Researcher: One aspartate on the target is contacted by every CDR loop of this nanobody. The target is small, acid-soluble spore protein I from Paenibacillus, or possibly one domain of it.

Target sequence: MILSLRQAIIQRVHDKSAEELIDVINDSIGGDDKALPGLGVLFELIWEHSGHEEQISMAATLKSHLDSGAK

Starting nanobody: QVQLVETGGGLVQPGGSLRLSCTASGYSGDFYRSNWVRQAPGKGLEWLSGIGRRGEFTYYVDSVKGRFTISRDNAKNTLYLQMNSLQPDDTAVYFCARDAYPDLFFGGEVYWGQGTQVTVSS

Here is the predicted structure of the unmutated complex.
């Protein structure tokens, strides 16, 4: 049986502590582009399980970065 | 092609220290999560320690915590294991194993060195 990307990522990380999840994310940041879909799965999970205020804060952080990069 | 070479092994007395190095050649990419593993005579492989790509997170099996320290120098593509307070049951061949792909990508290569002998005896 072949797992979907979402299933495979969840299986790989479901037993990790929050500290270990930071390590996993940092391992992939700025590395091989082939990790970007997996980062996308993690972000989707974070977003779907965040409250409205957390979502606004994450969007504001992204917007601030995008605005500063234009300069 | 890609070669990992461990150095720094040898004969030491109980209580002594050794620093192992694992140096890469023939490889221009990044190494990601990296590990030290050992094999005592007549035994299977025992995972000892791991380190994340950026060196921020380190992991140890209980039997070596406080005695062994894993580290890495990414500019030199080199992985290290500082081994202190060595005891006779630390006698083994020590191998480095380094991932060529990040945790969030499947199917990446793991490269292994050929091993370096560590012998702890009087």
């Amino acid at each position: 049986m072949i797992l979907s990307l979402r299933q495979a990522i969840i299986q790989r990380v479901h037993d990790k502590s929050a500290e270990e999840l930071i390590d996993v994310i940092n391992d992939s940041i700025g590395g091989d582009d082939k990790a970007l879909p997996g980062l996308g799965v993690l972000f989707e999970l974070i977003w779907e399980h965040s409250g409205h205020e957390e979502q606004i804060s994450m969007a504001a952080t992204l917007k601030s970065h995008l605005d500063s990069g234009a300069k | 092609q890609v070669q990992l070479v461990e150095t720094g092994g040898g004969l030491v007395q109980p209580g002594g220290s050794l620093r192992l190095s694992c140096t890469a050649s023939g490889y221009s990419g990044d190494f990601y999560r990296s590990n030290w593993v050992r094999q005592a005579p007549g035994k299977g492989l025992e995972w000892l320690s791991g380190i994340g790509r950026r060196g921020e997170f380190t992991y140890y099996v209980d039997s070596v915590k406080g005695r062994f320290t894993i580290s890495r120098d990414n500019a030199k593509n080199t992985l290290y294991l500082q081994m202190n307070s060595l005891q006779p049951d630390d006698t083994a061949v020590y191998f480095c194993a380094r991932d060529a792909y990040p945790d969030l990508f499947f199917g990446g290569e793991v490269y292994w060195g050929q091993g370096t002998q560590v012998t702890v005896s009087s």

How do they meet?

Modeller: That residue is Asp27, numbering each chain sequentially rather than by an antibody scheme. The binder's CDR1 and CDR2 cover the acidic stretch around it, while CDR3 reaches helices bearing the target's Ile9, Val24 and Leu39. All structures and binding effects here come from computational prediction, not laboratory measurement.

Researcher: The binder's Phe105, in CDR3, rests against target Lys34, and its backbone hydrogen-bonds to Arg12. Relative to the start, is the F105Y variant a tighter or a looser binder?

Modeller: Tighter, by prediction, so the mutation is carried forward. Tyrosine keeps both contacts, while binder Leu104 loses touch with target Ile9. The hydroxyl gains no evident partner, so the contacts leave the improvement unexplained.

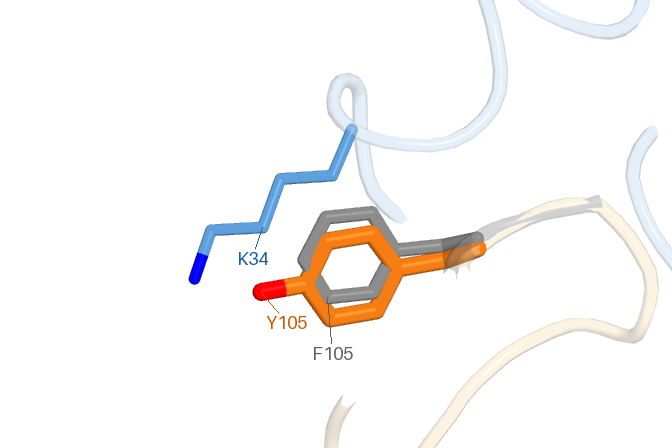
F105Y beside target Lys34, with the old side chain gray, the new one orange and the target's residue blue. Throughout, dashed lines are the polar contacts of just the one model drawn; the text goes by what most predictions agree on, which may be fewer bonds.

Researcher: In CDR2, Arg53 lies against target Asp27 and hydrogen-bonds to the backbone of Asp27, Ile29 and Gly30. Tighter or looser binding after R53L?

Modeller: Far looser in the prediction, so Arg53 stays. The variant has no reliable placement on the target. Leucine's side chain cannot donate hydrogen bonds, so it probably gives up the hold on that backbone.

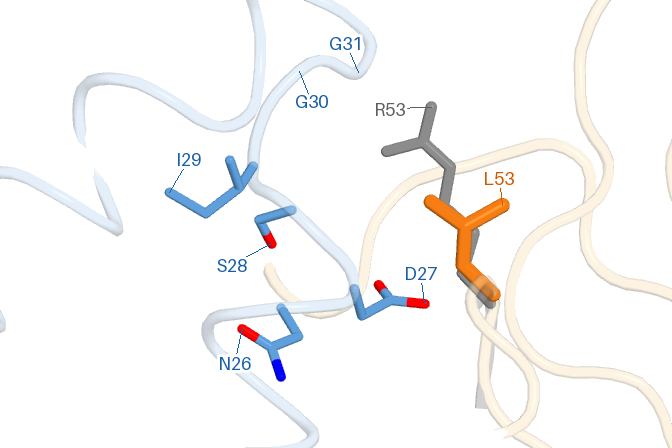
R53L laid onto the earlier design's pose, near target Asp27, Ile29 and Gly30.

Researcher: Phe106 in CDR3 touches the target's Ala8, Ile9 and Arg12. In deciding what to keep, should we expect the F106L variant to bind worse than the best design so far?

Modeller: No, it is predicted to bind far better, and we keep it. Leu106 touches Ala8 and Ile9 but not Arg12. Binder Leu104 regains target Ile9 and Tyr101 meets target Asp32, though some packing against target Asp27 and Ser28 goes. A smaller hydrophobic side chain may let the loop settle more comfortably.

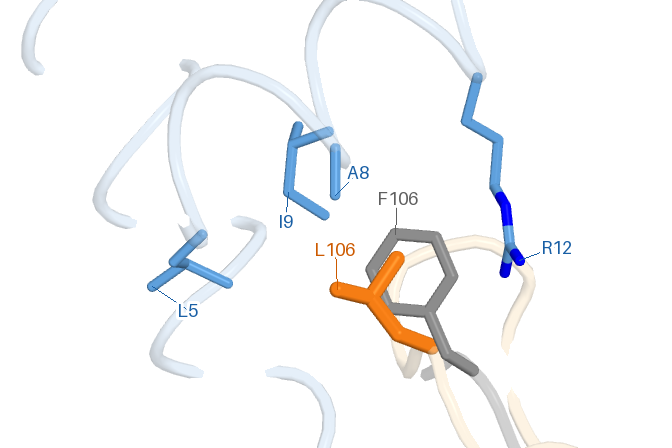
F106L with target Leu5, Ala8, Ile9 and Arg12.

Researcher: Leu104 in CDR3 sits among the target's Ile9, Val24, Gly38, Leu39 and Leu42. Would the L104H variant bind less well than the best design so far?

Modeller: Yes, much less well, the model predicts. It finds no trustworthy bound arrangement. The pocket is nonpolar, and burying histidine's ring nitrogens without hydrogen-bond partners is probably costly.

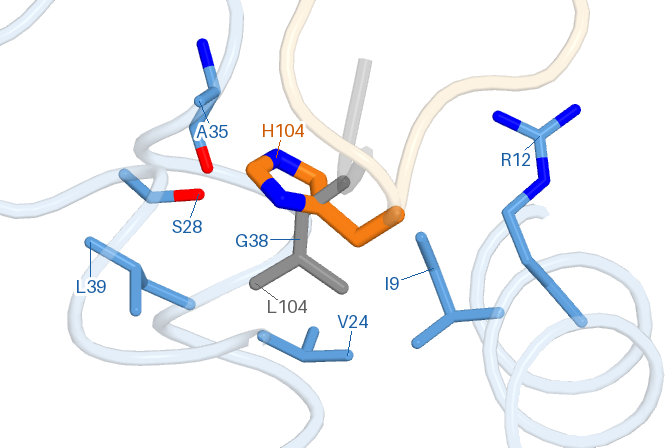
L104H laid onto the earlier design's pose, among target Ile9, Val24, Gly38 and Leu39.

Researcher: L104I puts an isomer of leucine in that same pocket. Is this variant tighter or looser than the best design so far?

Modeller: Far looser, as modelled, and its position on the target is uncertain. Isoleucine is similarly hydrophobic but branches closer to the backbone, which suggests that shape matters too, for either the pocket or the loop.

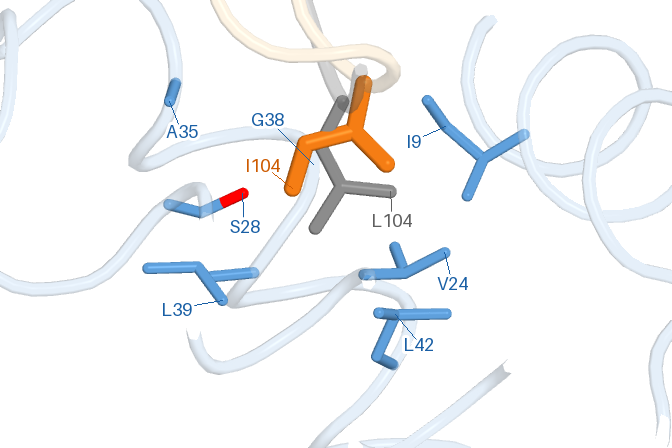
L104I with target Ile9, Val24, Leu39 and Leu42.

Researcher: The binder's Leu106 leans on target Ala8 and Ile9. Tighter or looser after L106H?

Modeller: Predicted binding is much looser. His106 keeps Ala8 but loses Ile9, and its backbone bonds to target Arg12 while that of binder Tyr105 lets go. A polar ring is likely a poor cover for this hydrophobic patch.

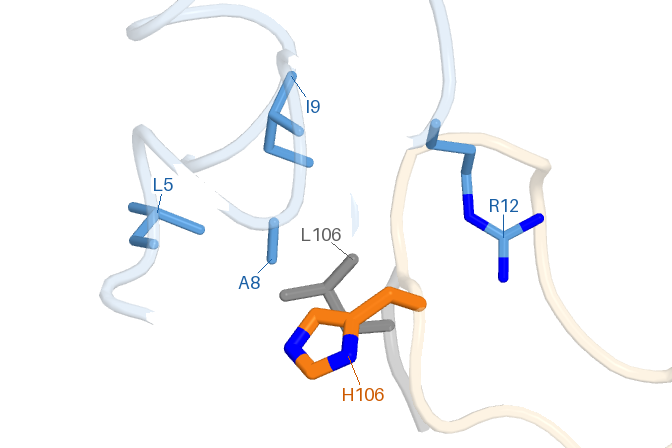
L106H beside target Ala8, Ile9 and Arg12.

Researcher: Tyr32 in CDR1 contacts target Asp27 and Gly31 and hydrogen-bonds to the backbone of Asp32. Should the Y32H variant bind worse than the best design so far?

Modeller: Yes, it is expected to bind worse. His32 touches Asp27 and hydrogen-bonds to its side chain and backbone, but no longer reaches Gly31 or Asp32. Binder Tyr59 also loses packing against target Asp23. Tyrosine's longer reach to the target loop seems worth more than the new bonds.

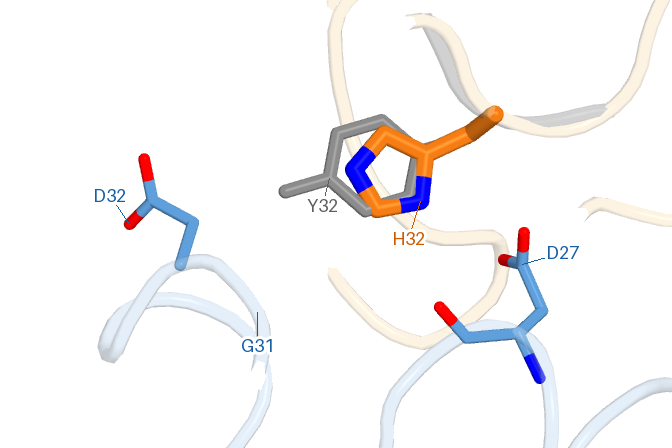
Y32H with target Asp27, Gly31 and Asp32.

Researcher: Tyr101 in CDR3 lies against target Asp32 and Lys34. Would the Y101W variant bind less well?

Modeller: Yes, less well by prediction, so Tyr101 remains. Tryptophan touches the same residues. Its extra bulk brings no new partner, and the contacts do not explain the decline.

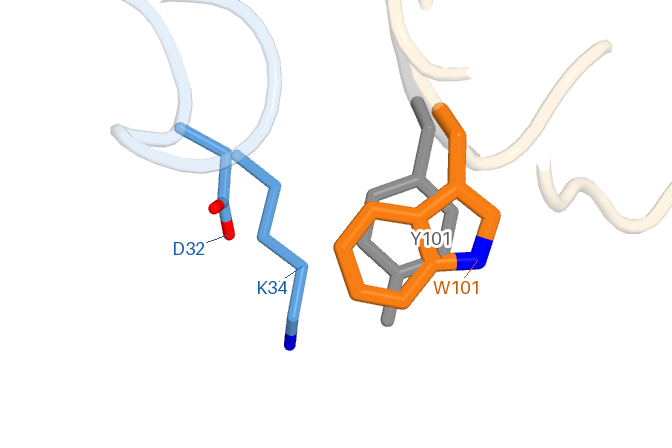
Y101W beside target Asp32 and Lys34.

Researcher: Back at binder Leu106, which covers target Ala8 and Ile9, is the L106E variant tighter or looser than the best design so far?

Modeller: It is computed to be far looser. Glutamate only grazes target Ala8 and Arg12, forming no salt bridge with the arginine. As with histidine, the Ile9 contact disappears, which points to a need for nonpolar packing here.

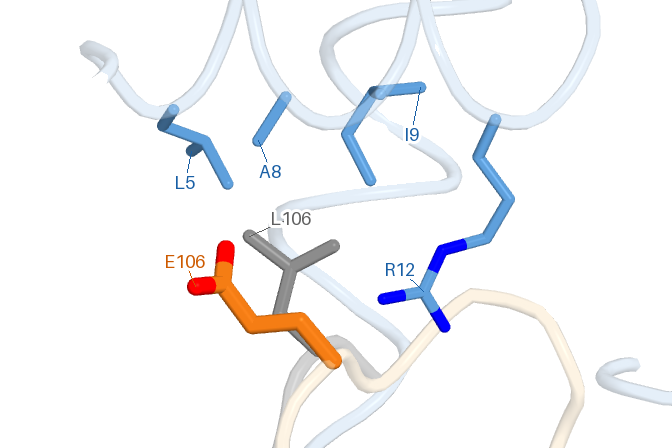
L106E with target Ala8, Ile9 and Arg12.

Researcher: Asp103 in CDR3 hydrogen-bonds through its backbone to target Arg12 and Asp27, with its side chain near that aspartate. Tighter or looser after D103Y?

Modeller: Tighter in the model, and it joins F105Y and F106L in the best design so far. Tyr103 keeps those bonds, adds a hydrogen bond to Arg12's backbone and lies against target Arg12, Lys16 and Val24. Among other shifts, binder Leu106 now touches Arg12 and Tyr105 loses its bond to it. The gain plausibly reflects both added packing and relief of the repulsion between neighbouring negative charges.

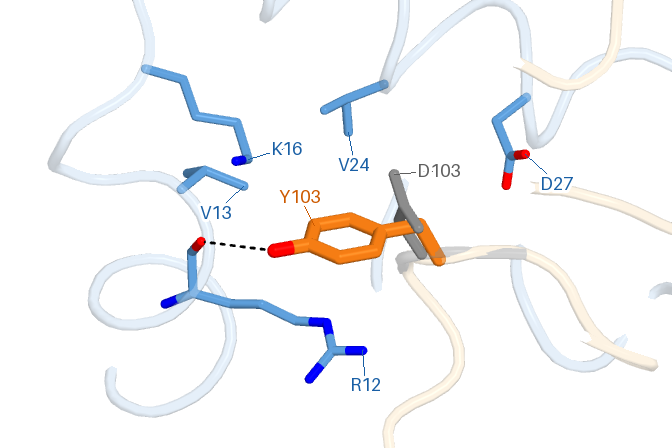
D103Y among target Arg12, Lys16, Val24 and Asp27.

Researcher: Binder Leu104 still occupies the pocket between target Ile9, Val24 and Leu39. Should we expect worse binding from L104K?

Modeller: Yes, the prediction is far worse, with no dependable picture of the complex. Lysine would probably have to bury its charge among hydrocarbon side chains or turn away and leave the pocket empty.

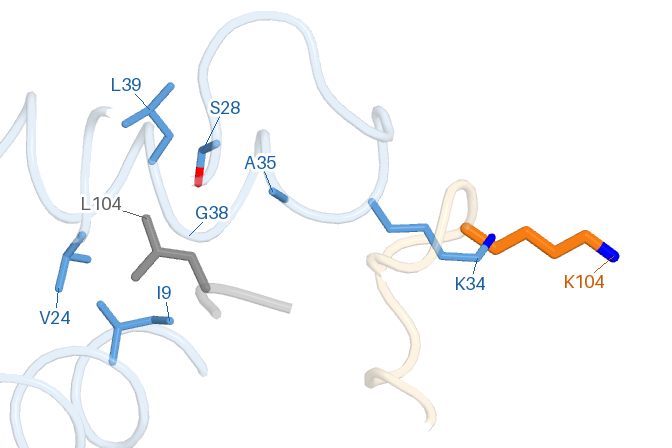
L104K laid onto the earlier design's pose, near target Ile9, Val24 and Leu39.

Researcher: L104F replaces the leucine in that pocket with an aromatic ring. Would it bind less well than the best design so far?

Modeller: Yes, less well, as computed. Phe104 retains leucine's partners, adds target Val13, Ile25 and Ser28, and bonds to Ser28 through its backbone. Binder Arg33 and Tyr59 gain contacts too. More contacts need not mean a better fit: the ring may crowd the pocket or strain the loop.

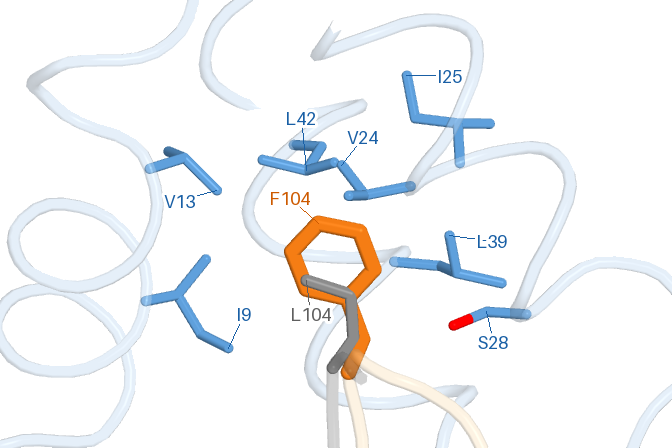
L104F among target Ile9, Val13, Val24, Ile25 and Ser28.

Researcher: Arg33 in CDR1 forms a salt bridge with target Asp23. Relative to the best design so far, is the R33G variant tighter or looser?

Modeller: Looser, according to the prediction. Glycine merely brushes target Asp27, and the salt bridge is gone. Losing a positive charge beside this acidic helix is the likely cause, perhaps along with added loop flexibility.

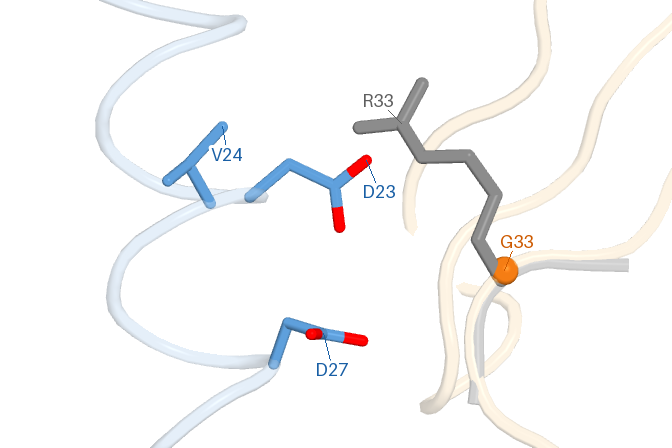
R33G with target Asp23, Val24 and Asp27.

Researcher: Binder Leu106 now touches target Ala8, Ile9 and Arg12. Tighter or looser after L106F, with Tyr103 in place?

Modeller: Modelled binding is looser, so leucine stays. Phenylalanine reaches the same residues, but binder Tyr101 loses target Asp32. This mirrors the earlier exchange and suggests that the larger ring alters how the rest of CDR3 sits.

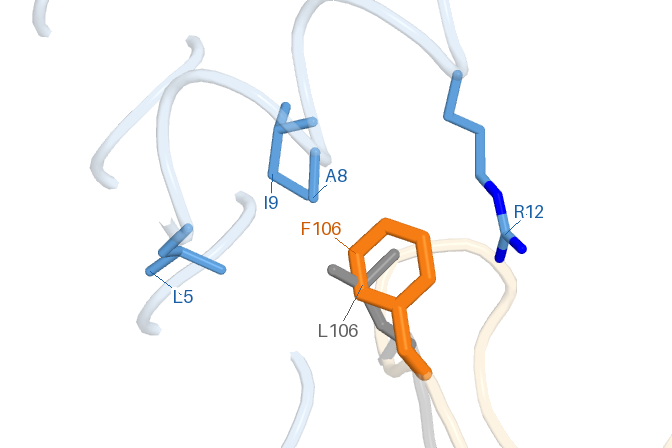
L106F beside target Ala8, Ile9 and Arg12.

Researcher: Binder Tyr103 lies against target Arg12, Lys16 and Val24, with hydrogen bonds to Arg12 and Asp27. Should the Y103F variant bind worse than the best design so far?

Modeller: No, it is predicted to bind about the same, and Tyr103 is retained. Phenylalanine preserves the packing and the bonds made by its own backbone. The bond to Arg12's backbone goes, as does binder Leu106's contact with target Ala8. The ring therefore seems to matter more than the hydroxyl.

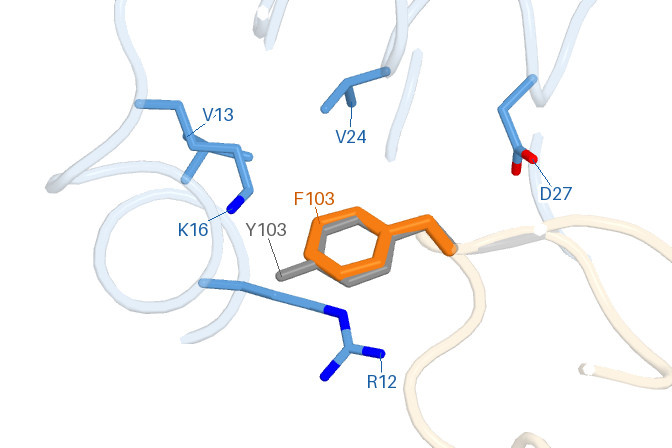
Y103F with target Arg12, Lys16, Val24 and Asp27.

Researcher: Binder Leu104 contacts target Ile9, Val24, Gly38, Leu39 and Leu42. Would the L104T variant bind less well?

Modeller: Yes, far less well in the model. Threonine hydrogen-bonds to target Ser28 and touches Ser28, Ala35 and Gly38, but misses the large hydrophobic residues. Binder Arg33 also loses its salt bridge. Short, polar and branched near the backbone, threonine probably cannot fill the pocket.

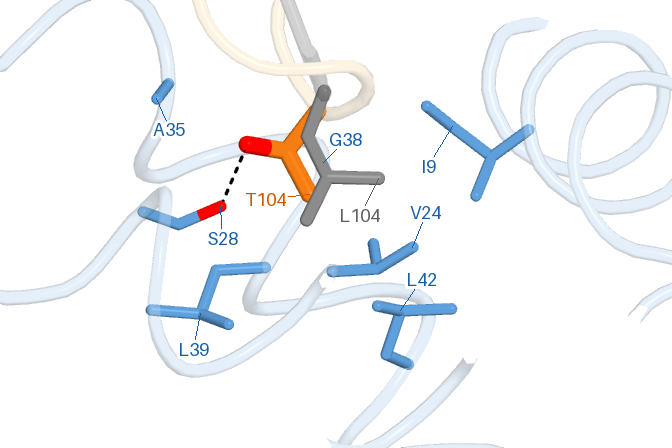
L104T among target Val24, Ser28, Ala35 and Gly38.

Researcher: Binder Tyr105 rests on target Lys34. Is the Y105E variant tighter or looser than the best design so far?

Modeller: Much looser, by prediction. Glutamate still touches Lys34 but lies near the negative charge of target Asp32, and binder Tyr101 loses contact with both. Repulsion and the missing ring likely outweigh any attraction to the lysine.

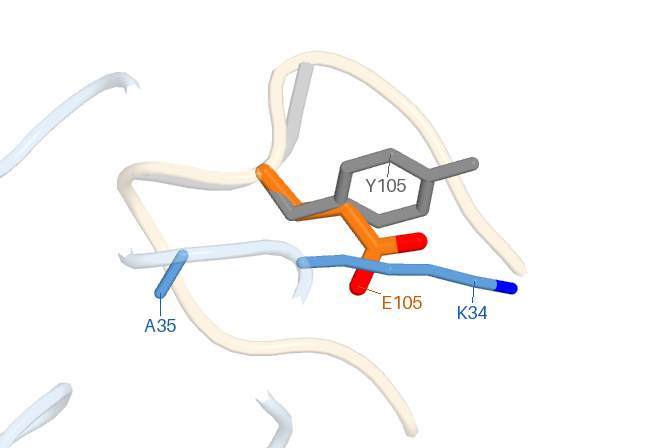
Y105E beside target Lys34 and Ala35.

Researcher: Which design ranks best overall?

Modeller: The one carrying D103Y, F105Y and F106L, all in CDR3. It is predicted to bind far better than the start, and its interface is modelled with confidence.

Its sequence: QVQLVETGGGLVQPGGSLRLSCTASGYSGDFYRSNWVRQAPGKGLEWLSGIGRRGEFTYYVDSVKGRFTISRDNAKNTLYLQMNSLQPDDTAVYFCARDAYPYLYLGGEVYWGQGTQVTVSS

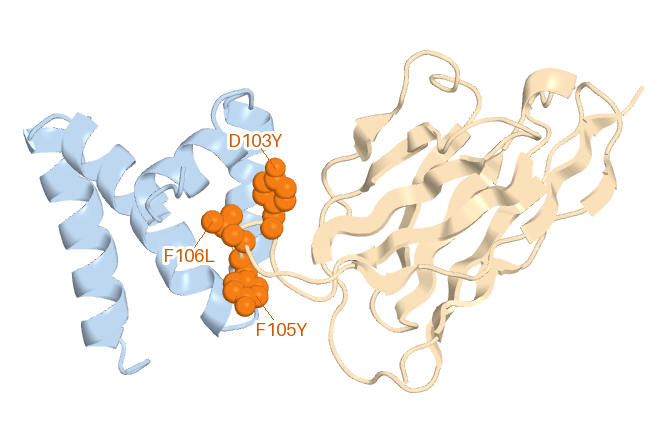
The whole final complex, with the target pale blue, the binder pale orange and the side chains of D103Y, F105Y and F106L as orange spheres.

Researcher: What does this target want from a binder?

Modeller: The predictions favor a closely fitted hydrophobic CDR3. Binder position 104 wants leucine in the pocket formed by target Ile9, Val24, Gly38, Leu39 and Leu42, and position 106 wants leucine against Ala8 and Ile9. Position 103 takes tyrosine or phenylalanine against target Arg12, Lys16 and Val24. Near target Lys34, tyrosine is the best of the residues compared at binder positions 101 and 105.

Around that core, they favor long side chains with polar ends: binder Arg53 and Tyr32 bonding to the target backbone between Asp27 and Asp32, and Arg33 pairing with target Asp23.

They argue against shortening those side chains, putting polar or charged residues at 104 or 106, and placing acidic residues at 103 or 105 beside the target's aspartates. Even hydrophobic replacements need the proper shape, since isoleucine at 104, phenylalanine at 104 or 106, and tryptophan at 101 all weaken predicted binding.